# Antibody Fv design against an archaeal PaREP1/PaREP8 protein

A methionine on one of the target's strands stood out at this site, touched by both chains of the starting antibody Fv. The target was a Thermoprotei protein of the archaeal PaREP1/PaREP8 family, or possibly one domain of it.

Target: MYLRLPPRIKVLEALGAIADGRVSVVGEGRCEVMSSEGDKTYTVVVGGGYAYSDDNGTIHRGYVGYPIIACLMAEGKLPVDKELAEKLRGIPWKRLNERYKRYEEVLHHIYAERVIEKGRAEAYIAEVLREVEKMRLRFRKQV

Starting Fv: VH: QVQLQESGPGLVAPSQSLSITCTVSGFSLTKANVNWVRQPPGKGLEWLGMILLSGLERYNSALKSRLSISKDNSKSQVFLKMNSLHTDDTARYYCAREKLKYFDYWGQGTTLTVSS VL: DIVLTQSPASLSASVGETVTITCRASGNVYKLLAWYQQKQGKSPQLLVYYASKLADGVPSRFSGSGSGTQYSLKINSLQPEDFGSYYCQHSYSEPWTFGGGTKLEIK

Here is the predicted structure of the unmutated complex.
């Protein structure tokens, strides 16, 4: 089964995980990604056109979850915008997603709060999603 | 096997600058974070800062403006620089590999003495 | 800044005894707390991470526990190689801080 592209905000959530130092590369195509609250650590396995992560988006929604994207960023297979990453440190992703009903509202809040130029952020998101789409990742629990 | 080794000047005069190099082996600096920690003689441990696998840097705000951390991934080296040294900067300086906010491998440390 | 207060500051115990070292945080650290052992003249070594998970190669006589602001390290059946200094450390918020240490001496 092919994983769908995630909601756009998940690209920034992945970049935030990089910025927060919440990603550990534990082997080739193998990462551990800590949640923004610190209460969960996701296991990621990606390679050979397959991907696994135990996050809700990947498991229950069938899209490429942010831990997979963060792992690919950490391995140099997706671009990392360092200036944008610096502005995404310490975002309480769970609380913001619970506060707002739509992801677009969360994005608007983040751009305003962190003084992020929208055009730059949206161009980066589009670039990352294009690269993820080319990978045609299939879900597989053991890769 | 994972190893880290610090090298530094040993003795430095007050007001001068410190440069310590951490050389790593058994892992890539593109796959792990590295932290700097110091320990004054007979005292506890103080976190100085870190450089993330991405190249992003974090610093202990108490030492702000005096610290700079950088790395060269191709040489497997992490660098700590500290300006405007005082005698109370005398300590053993460690670099440590971080795995998800814990320091699982430490170097042997290098002693810095700041004295006239 | 979160301050970690360790007790006791020093402790004497005999081989075979069970000892407990405590670490109290000035604010919630959400189990992002580690324990390190430092033998005289050596580098620290990780014992416990995420409050209760043993690092690879650490004997099972070591155990960590706690949540919120209260954490402890327990050493069952103390061995001669266990003497030294013990430090807790949190990584919840910057700056990351260490406790003041506990020196464990053999009677």

All structures were computed, and every outcome was judged from the predicted interface, with nothing measured in a lab. Binder residues are marked heavy or light and numbered sequentially along each chain; unmarked residues are the target's. Each variant was compared with the template, the best design up to that point.

At the start, CDR-H3 and CDR-L1 met at target Met34, CDR-H1 touched Val25, and CDR-H2 lay against a largely helical patch including Ala19, Ala74, Lys82 and Glu86.

Variant 1. Introducing heavy Ser54Phe into CDR-H2 greatly increased predicted affinity. The serine had made a backbone hydrogen bond to target Lys82, whereas the ring settled against Ile18, Met73, Ala74 and Val80. Heavy Leu56 also reached Ala85. Covering this nonpolar patch probably drove the gain, and the variant became the template.

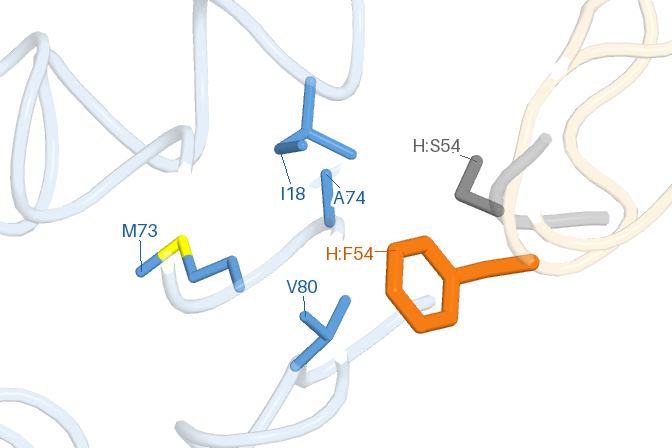
Heavy Ser54Phe, with the old side chain gray, the new one orange, and target Ile18, Met73, Ala74 and Val80 blue. Only one of the repeated predictions is pictured each time, with dashes for its possible hydrogen bonds; the discussion ignores those that don't recur across predictions.

Variant 2. Heavy Asn33Glu, in CDR-H1, appeared highly detrimental to predicted binding. The asparagine had grazed target Gly21, and the glutamate only brushed Gly21 and Val23. A charge with no partner may have been costly beside these uncharged residues.

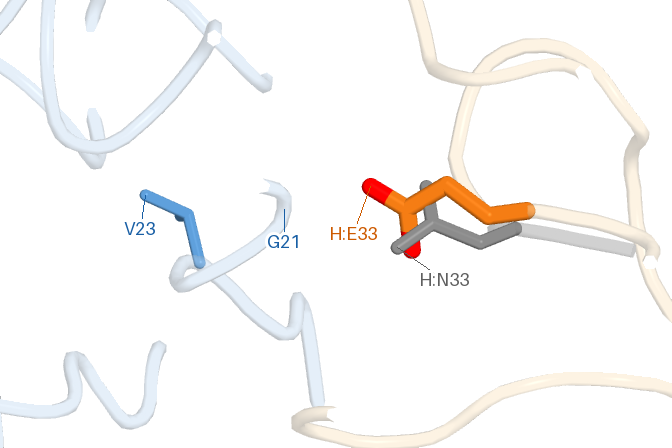
Heavy Asn33Glu beside target Gly21 and Val23.

Variant 3. There was reason to expect that heavy Leu52Tyr made binding much weaker. This CDR-H2 leucine had rested on target Gly21. The ring may have been too bulky so near the target's backbone, but the complex could not be placed reliably enough to tell.

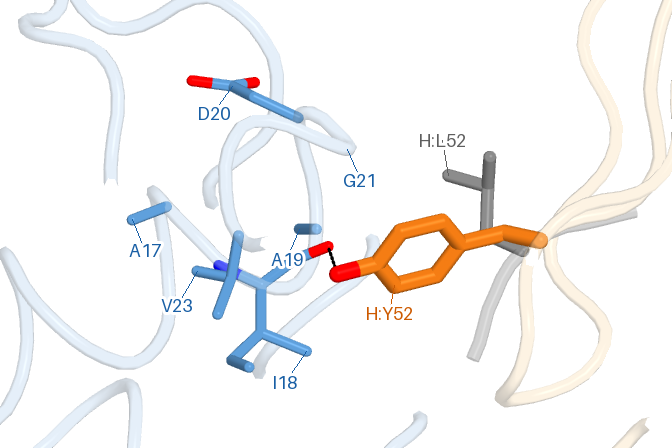
Heavy Leu52Tyr with target Ala17 to Gly21 and Val23.

Variant 4. Following heavy Gly55Met/Leu100Gln, the complex showed severely impaired predicted binding. In CDR-H3, heavy Leu100 had covered target Arg22, Val23, Ser24 and Met34. Glutamine kept only Met34, adding hydrogen bonds to Thr41 and the Glu32 backbone. In CDR-H2, methionine merely skimmed Lys82, to which the glycine backbone had been hydrogen-bonded. The new polar contacts apparently did not repay the losses, though either swap could have been responsible.

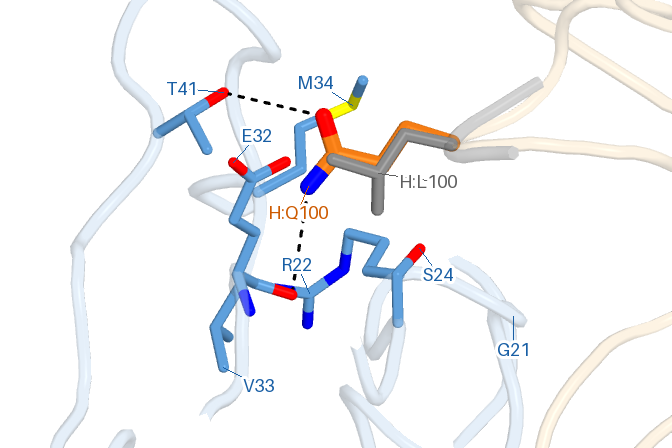
Heavy Leu100Gln among target residues including Arg22, Ser24, Glu32, Met34 and Thr41.

Variant 5. In the heavy Phe54Ile variant, the predicted interaction with the target was preserved. Of the ring's four partners, isoleucine retained only Ile18, but its backbone bonded to Lys82, and heavy Arg58 gained a salt bridge to Glu86. Such gains may have offset the smaller hydrophobic footprint. The template kept phenylalanine.

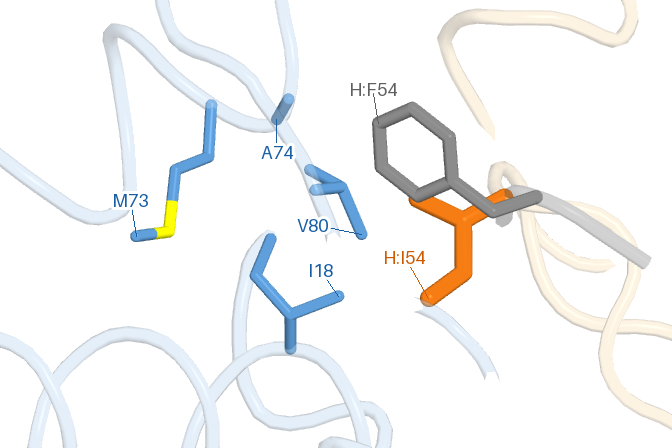
Heavy Phe54Ile with target Ile18, Met73, Ala74 and Val80.

Variant 6. Introducing heavy Asn33Ile/Leu56Phe increased predicted affinity. Isoleucine sat against target Gly21, which asparagine had hardly reached. Phenylalanine kept the leucine's contacts with Lys82, Ala85 and Glu86 but gave up Ile18 and Ala19, while heavy Phe54 left Met73. Nonpolar cover for Gly21 may have helped, although neither swap was tested alone. Both entered the template.

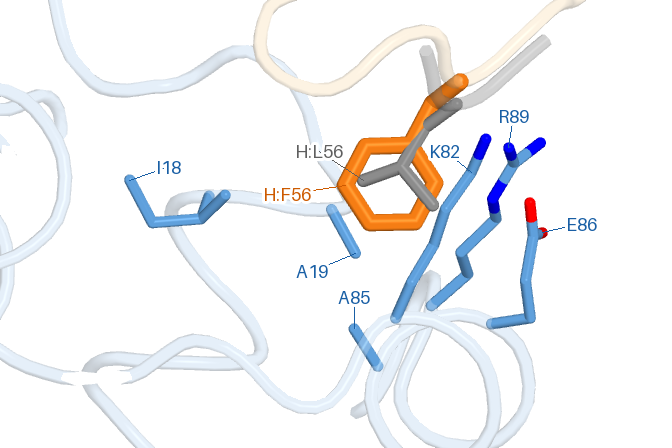
Heavy Leu56Phe with target Ile18, Ala19, Lys82, Ala85, Glu86 and Arg89.

Variant 7. Heavy Leu100Thr appeared very damaging to modelled binding. Leucine had spanned target Arg22, Val23, Ser24, Glu32 and Met34. Threonine reached only Arg22 and Met34, and the Fv docked differently. It was probably too short and polar to lie across these strands.

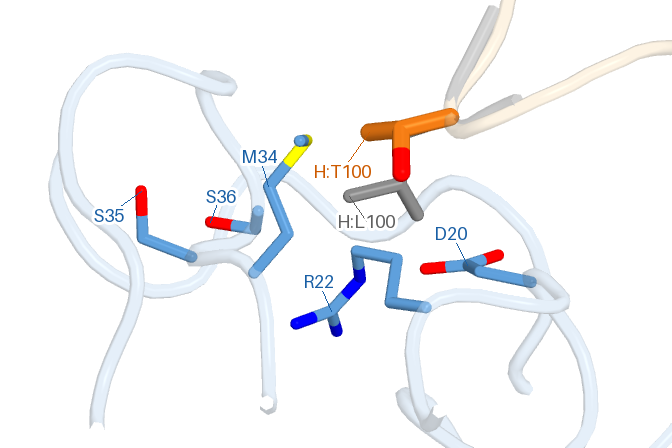
Heavy Leu100Thr, with the old binder laid onto the new pose, near target Asp20, Arg22 and Met34 to Ser36.

Variant 8. There was reason to expect that heavy Glu57Thr, in CDR-H2, made binding far weaker. The Fv took a different pose, yet neither side chain touched the target consistently, so the contacts did not explain the loss.

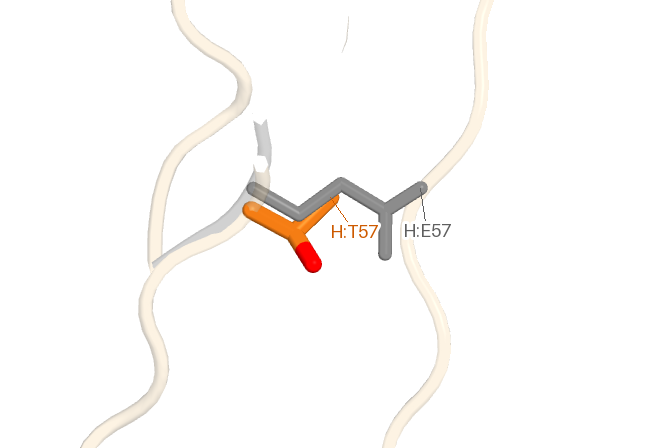
Heavy Glu57Thr, with the old binder laid onto the new pose and no target residue close enough to draw.

Variant 9. Following light Leu32Tyr, in CDR-L1, predicted binding was sharply impaired. Tyrosine kept the leucine's contact with target Met34, and also touched Gly38 and hydrogen-bonded to its backbone. Heavy Leu100, however, lost Arg22. The larger side chain may have disturbed the fit of CDR-H3 nearby.

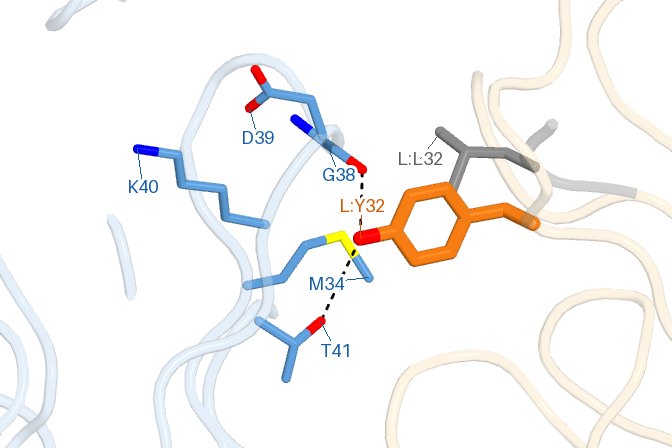
Light Leu32Tyr with target Met34 and Gly38 to Thr41.

Variant 10. In the heavy Lys101Asn variant, the modelled interaction was greatly weakened. This CDR-H3 lysine had lain against target Met34 and hydrogen-bonded to the Asp20 backbone. Asparagine bonded instead to the Tyr2 backbone in a different pose, plausibly because it lacked the reach to make both original contacts.

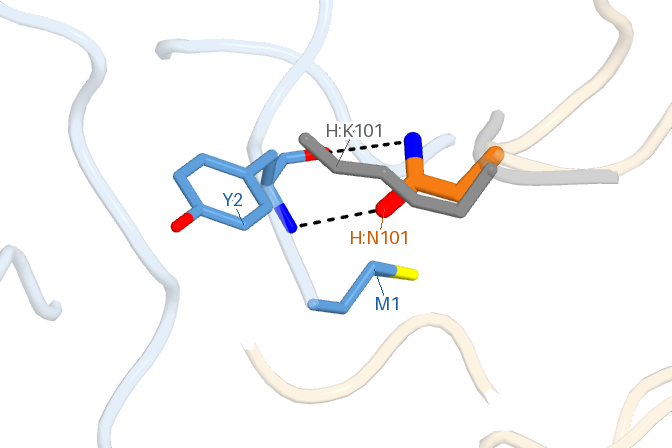
Heavy Lys101Asn, with the old binder laid onto the new pose, near target Met1 and Tyr2.

Variant 11. Introducing heavy Phe56Leu/Arg58Tyr into CDR-H2 decreased predicted affinity. The restored leucine traded target Ala85 for Ala19. Tyrosine still leaned on Arg89, removed a close pairing of positive charges, and bonded to the Ala19 backbone. These seemingly reasonable contacts left the decline unexplained, and it could not be assigned to one swap.

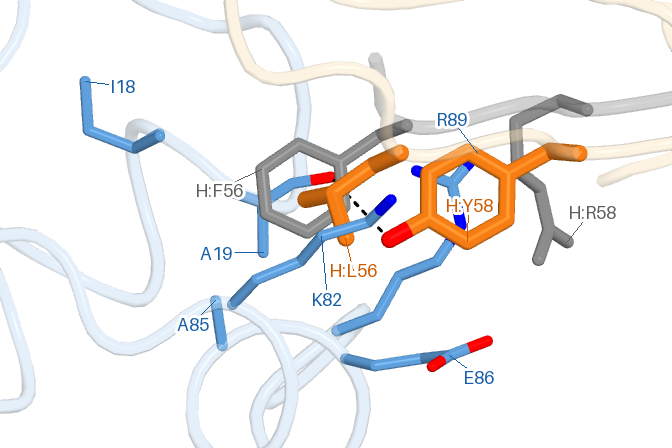
Heavy Phe56Leu/Arg58Tyr with target Ile18, Ala19, Lys82, Ala85, Glu86 and Arg89.

Variant 12. Light Leu32Gln appeared strongly detrimental to computed binding. Glutamine left target Met34 and only skirted Ser36, Glu37 and Gly38. The pose shifted, heavy Lys31 lost its salt bridge to Glu75, and heavy Lys101 lost its bond to Asp20. Taken with variant 9, this suggested a need for a compact hydrophobic side chain here.

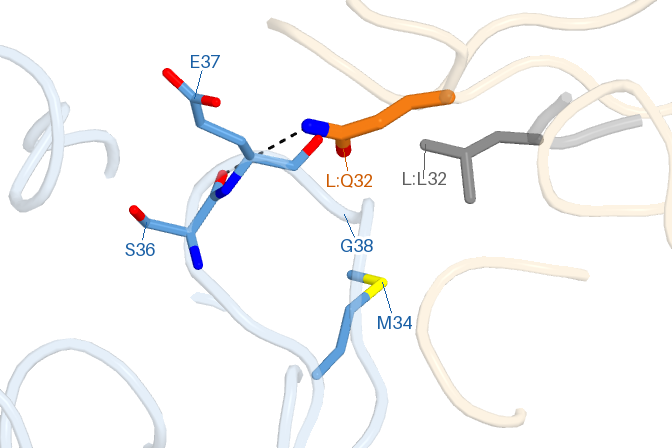
Light Leu32Gln with target Met34, Ser36, Glu37 and Gly38.

Variant 13. There was reason to expect that heavy Tyr102Arg, in CDR-H3, made binding stronger. Neither residue had a lasting target contact, so the effect was presumably indirect. Heavy Arg58 gained a hydrogen bond to the Ala19 backbone and a salt bridge to Glu86, and light Tyr50 reached Asp39. This variant became the template.

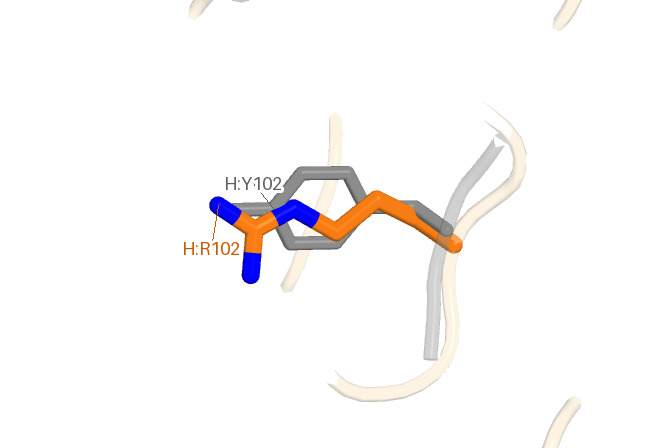
Heavy Tyr102Arg, with no target residue close enough to draw.

Variant 14. Following heavy Ala32Ser/Gly55Ser, the complex showed essentially unchanged predicted binding. Heavy position 32, in CDR-H1, stayed off the target, and heavy Ser55 just grazed Lys82, where glycine had made no stable contact. These small swaps added little to the interface and were not kept.

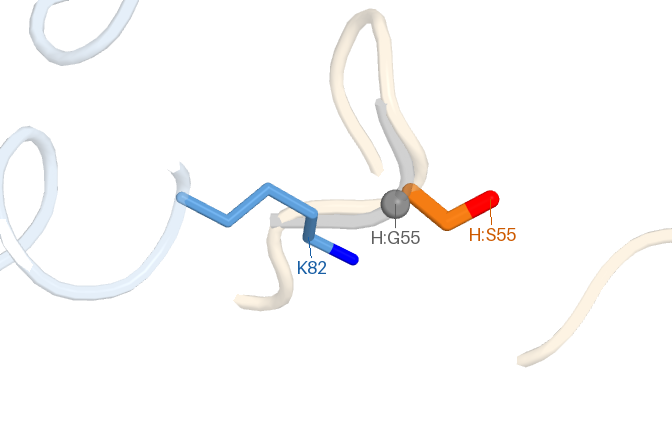
Heavy Gly55Ser beside target Lys82.

Variant 15. In the heavy Ala32Ser/light Tyr92Ser variant, the predicted interaction was preserved. Neither the CDR-H1 nor the CDR-L3 position engaged the target steadily before or after, which fitted the neutral result. The template was unchanged.

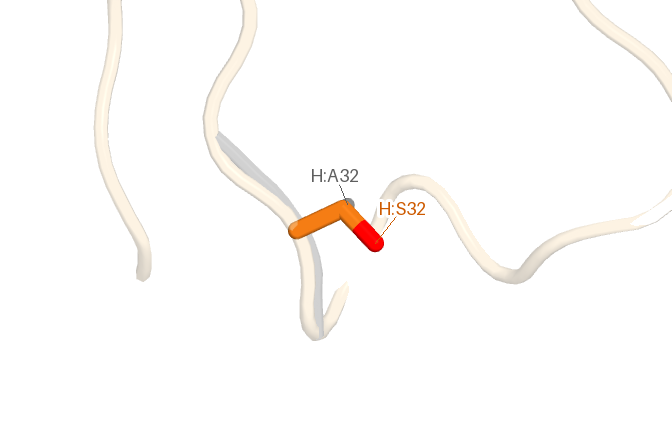
Heavy Ala32Ser, with no target residue near enough to show.

Variant 16. Introducing heavy Glu57Thr/Phe103Leu left predicted affinity about the same. Neither position held a persistent target contact, although heavy Arg58 lost its bonds to Ala19 and Glu86, and light Leu32 left Met34. The contrast with variant 8 suggested that heavy Glu57Thr depended on context, perhaps on heavy Arg102 or the accompanying CDR-H3 swap. The pair was not kept.

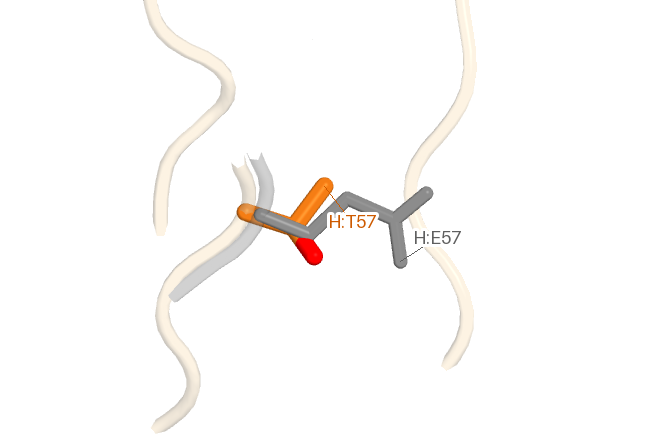
Heavy Glu57Thr, with no target residue within drawing range.

Variant 17. Heavy Arg58Tyr/light Tyr50Glu appeared highly detrimental to predicted binding. Heavy Tyr58 stayed against target Arg89 but lacked the arginine's bonds to Ala19 and Glu86. In CDR-L2, glutamate gave up the ring's contacts with Gly38 and Asp39 and scarcely reached Met34 and Thr41. Repulsion from Asp39 may have contributed, but the two swaps' effects could not be separated.

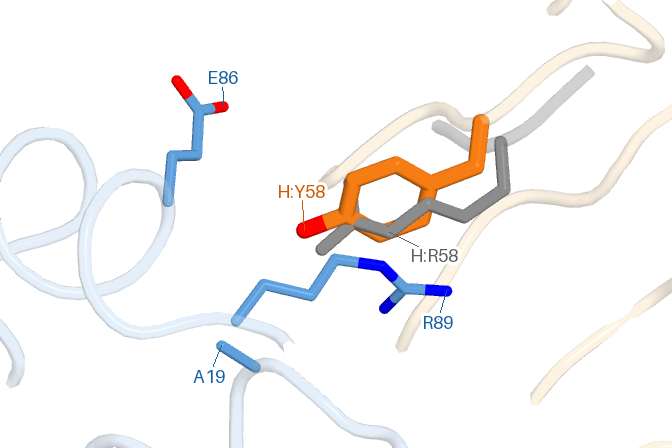
Heavy Arg58Tyr with target Ala19, Glu86 and Arg89.

The best design was variant 13, carrying heavy Asn33Ile/Ser54Phe/Leu56Phe/Tyr102Arg and the original light chain. It was predicted to bind far better than the starting Fv, with a confidently modelled interface.

Final Fv: VH: QVQLQESGPGLVAPSQSLSITCTVSGFSLTKAIVNWVRQPPGKGLEWLGMILLFGFERYNSALKSRLSISKDNSKSQVFLKMNSLHTDDTARYYCAREKLKRFDYWGQGTTLTVSS VL: DIVLTQSPASLSASVGETVTITCRASGNVYKLLAWYQQKQGKSPQLLVYYASKLADGVPSRFSGSGSGTQYSLKINSLQPEDFGSYYCQHSYSEPWTFGGGTKLEIK

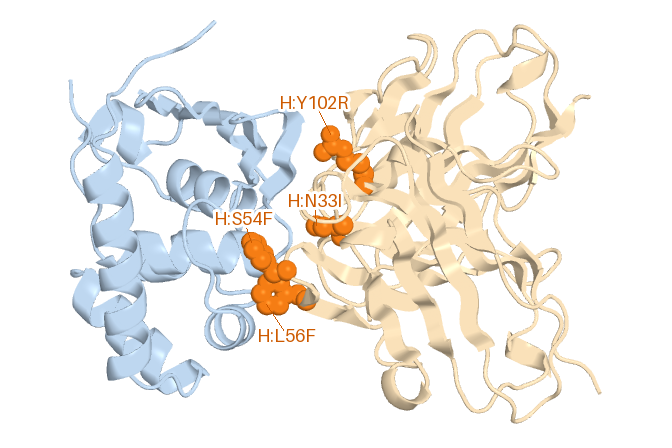
The final complex, with the target pale blue, the binder pale orange and side chains differing from the start as orange spheres.

On the target's helical side, the predictions favored a hydrophobic residue at heavy 54 against Ile18, with phenylalanine and isoleucine about equal. They also favored heavy Ile33 on Gly21 together with heavy Phe56 along Lys82, Ala85 and Glu86. Around Met34, they preferred leucines at heavy 100 and light 32, plus the long heavy Lys101 reaching the Asp20 backbone. Arginine was favored at heavy 102, apparently indirectly. Heavy Arg58 and light Tyr50 seemed worth keeping, though they were only changed in paired swaps.

The predictions disfavored an acid at heavy 33, tyrosine in place of leucine at heavy 52 or light 32, and polar replacements for the side chains around Met34, even where these brought new hydrogen bonds.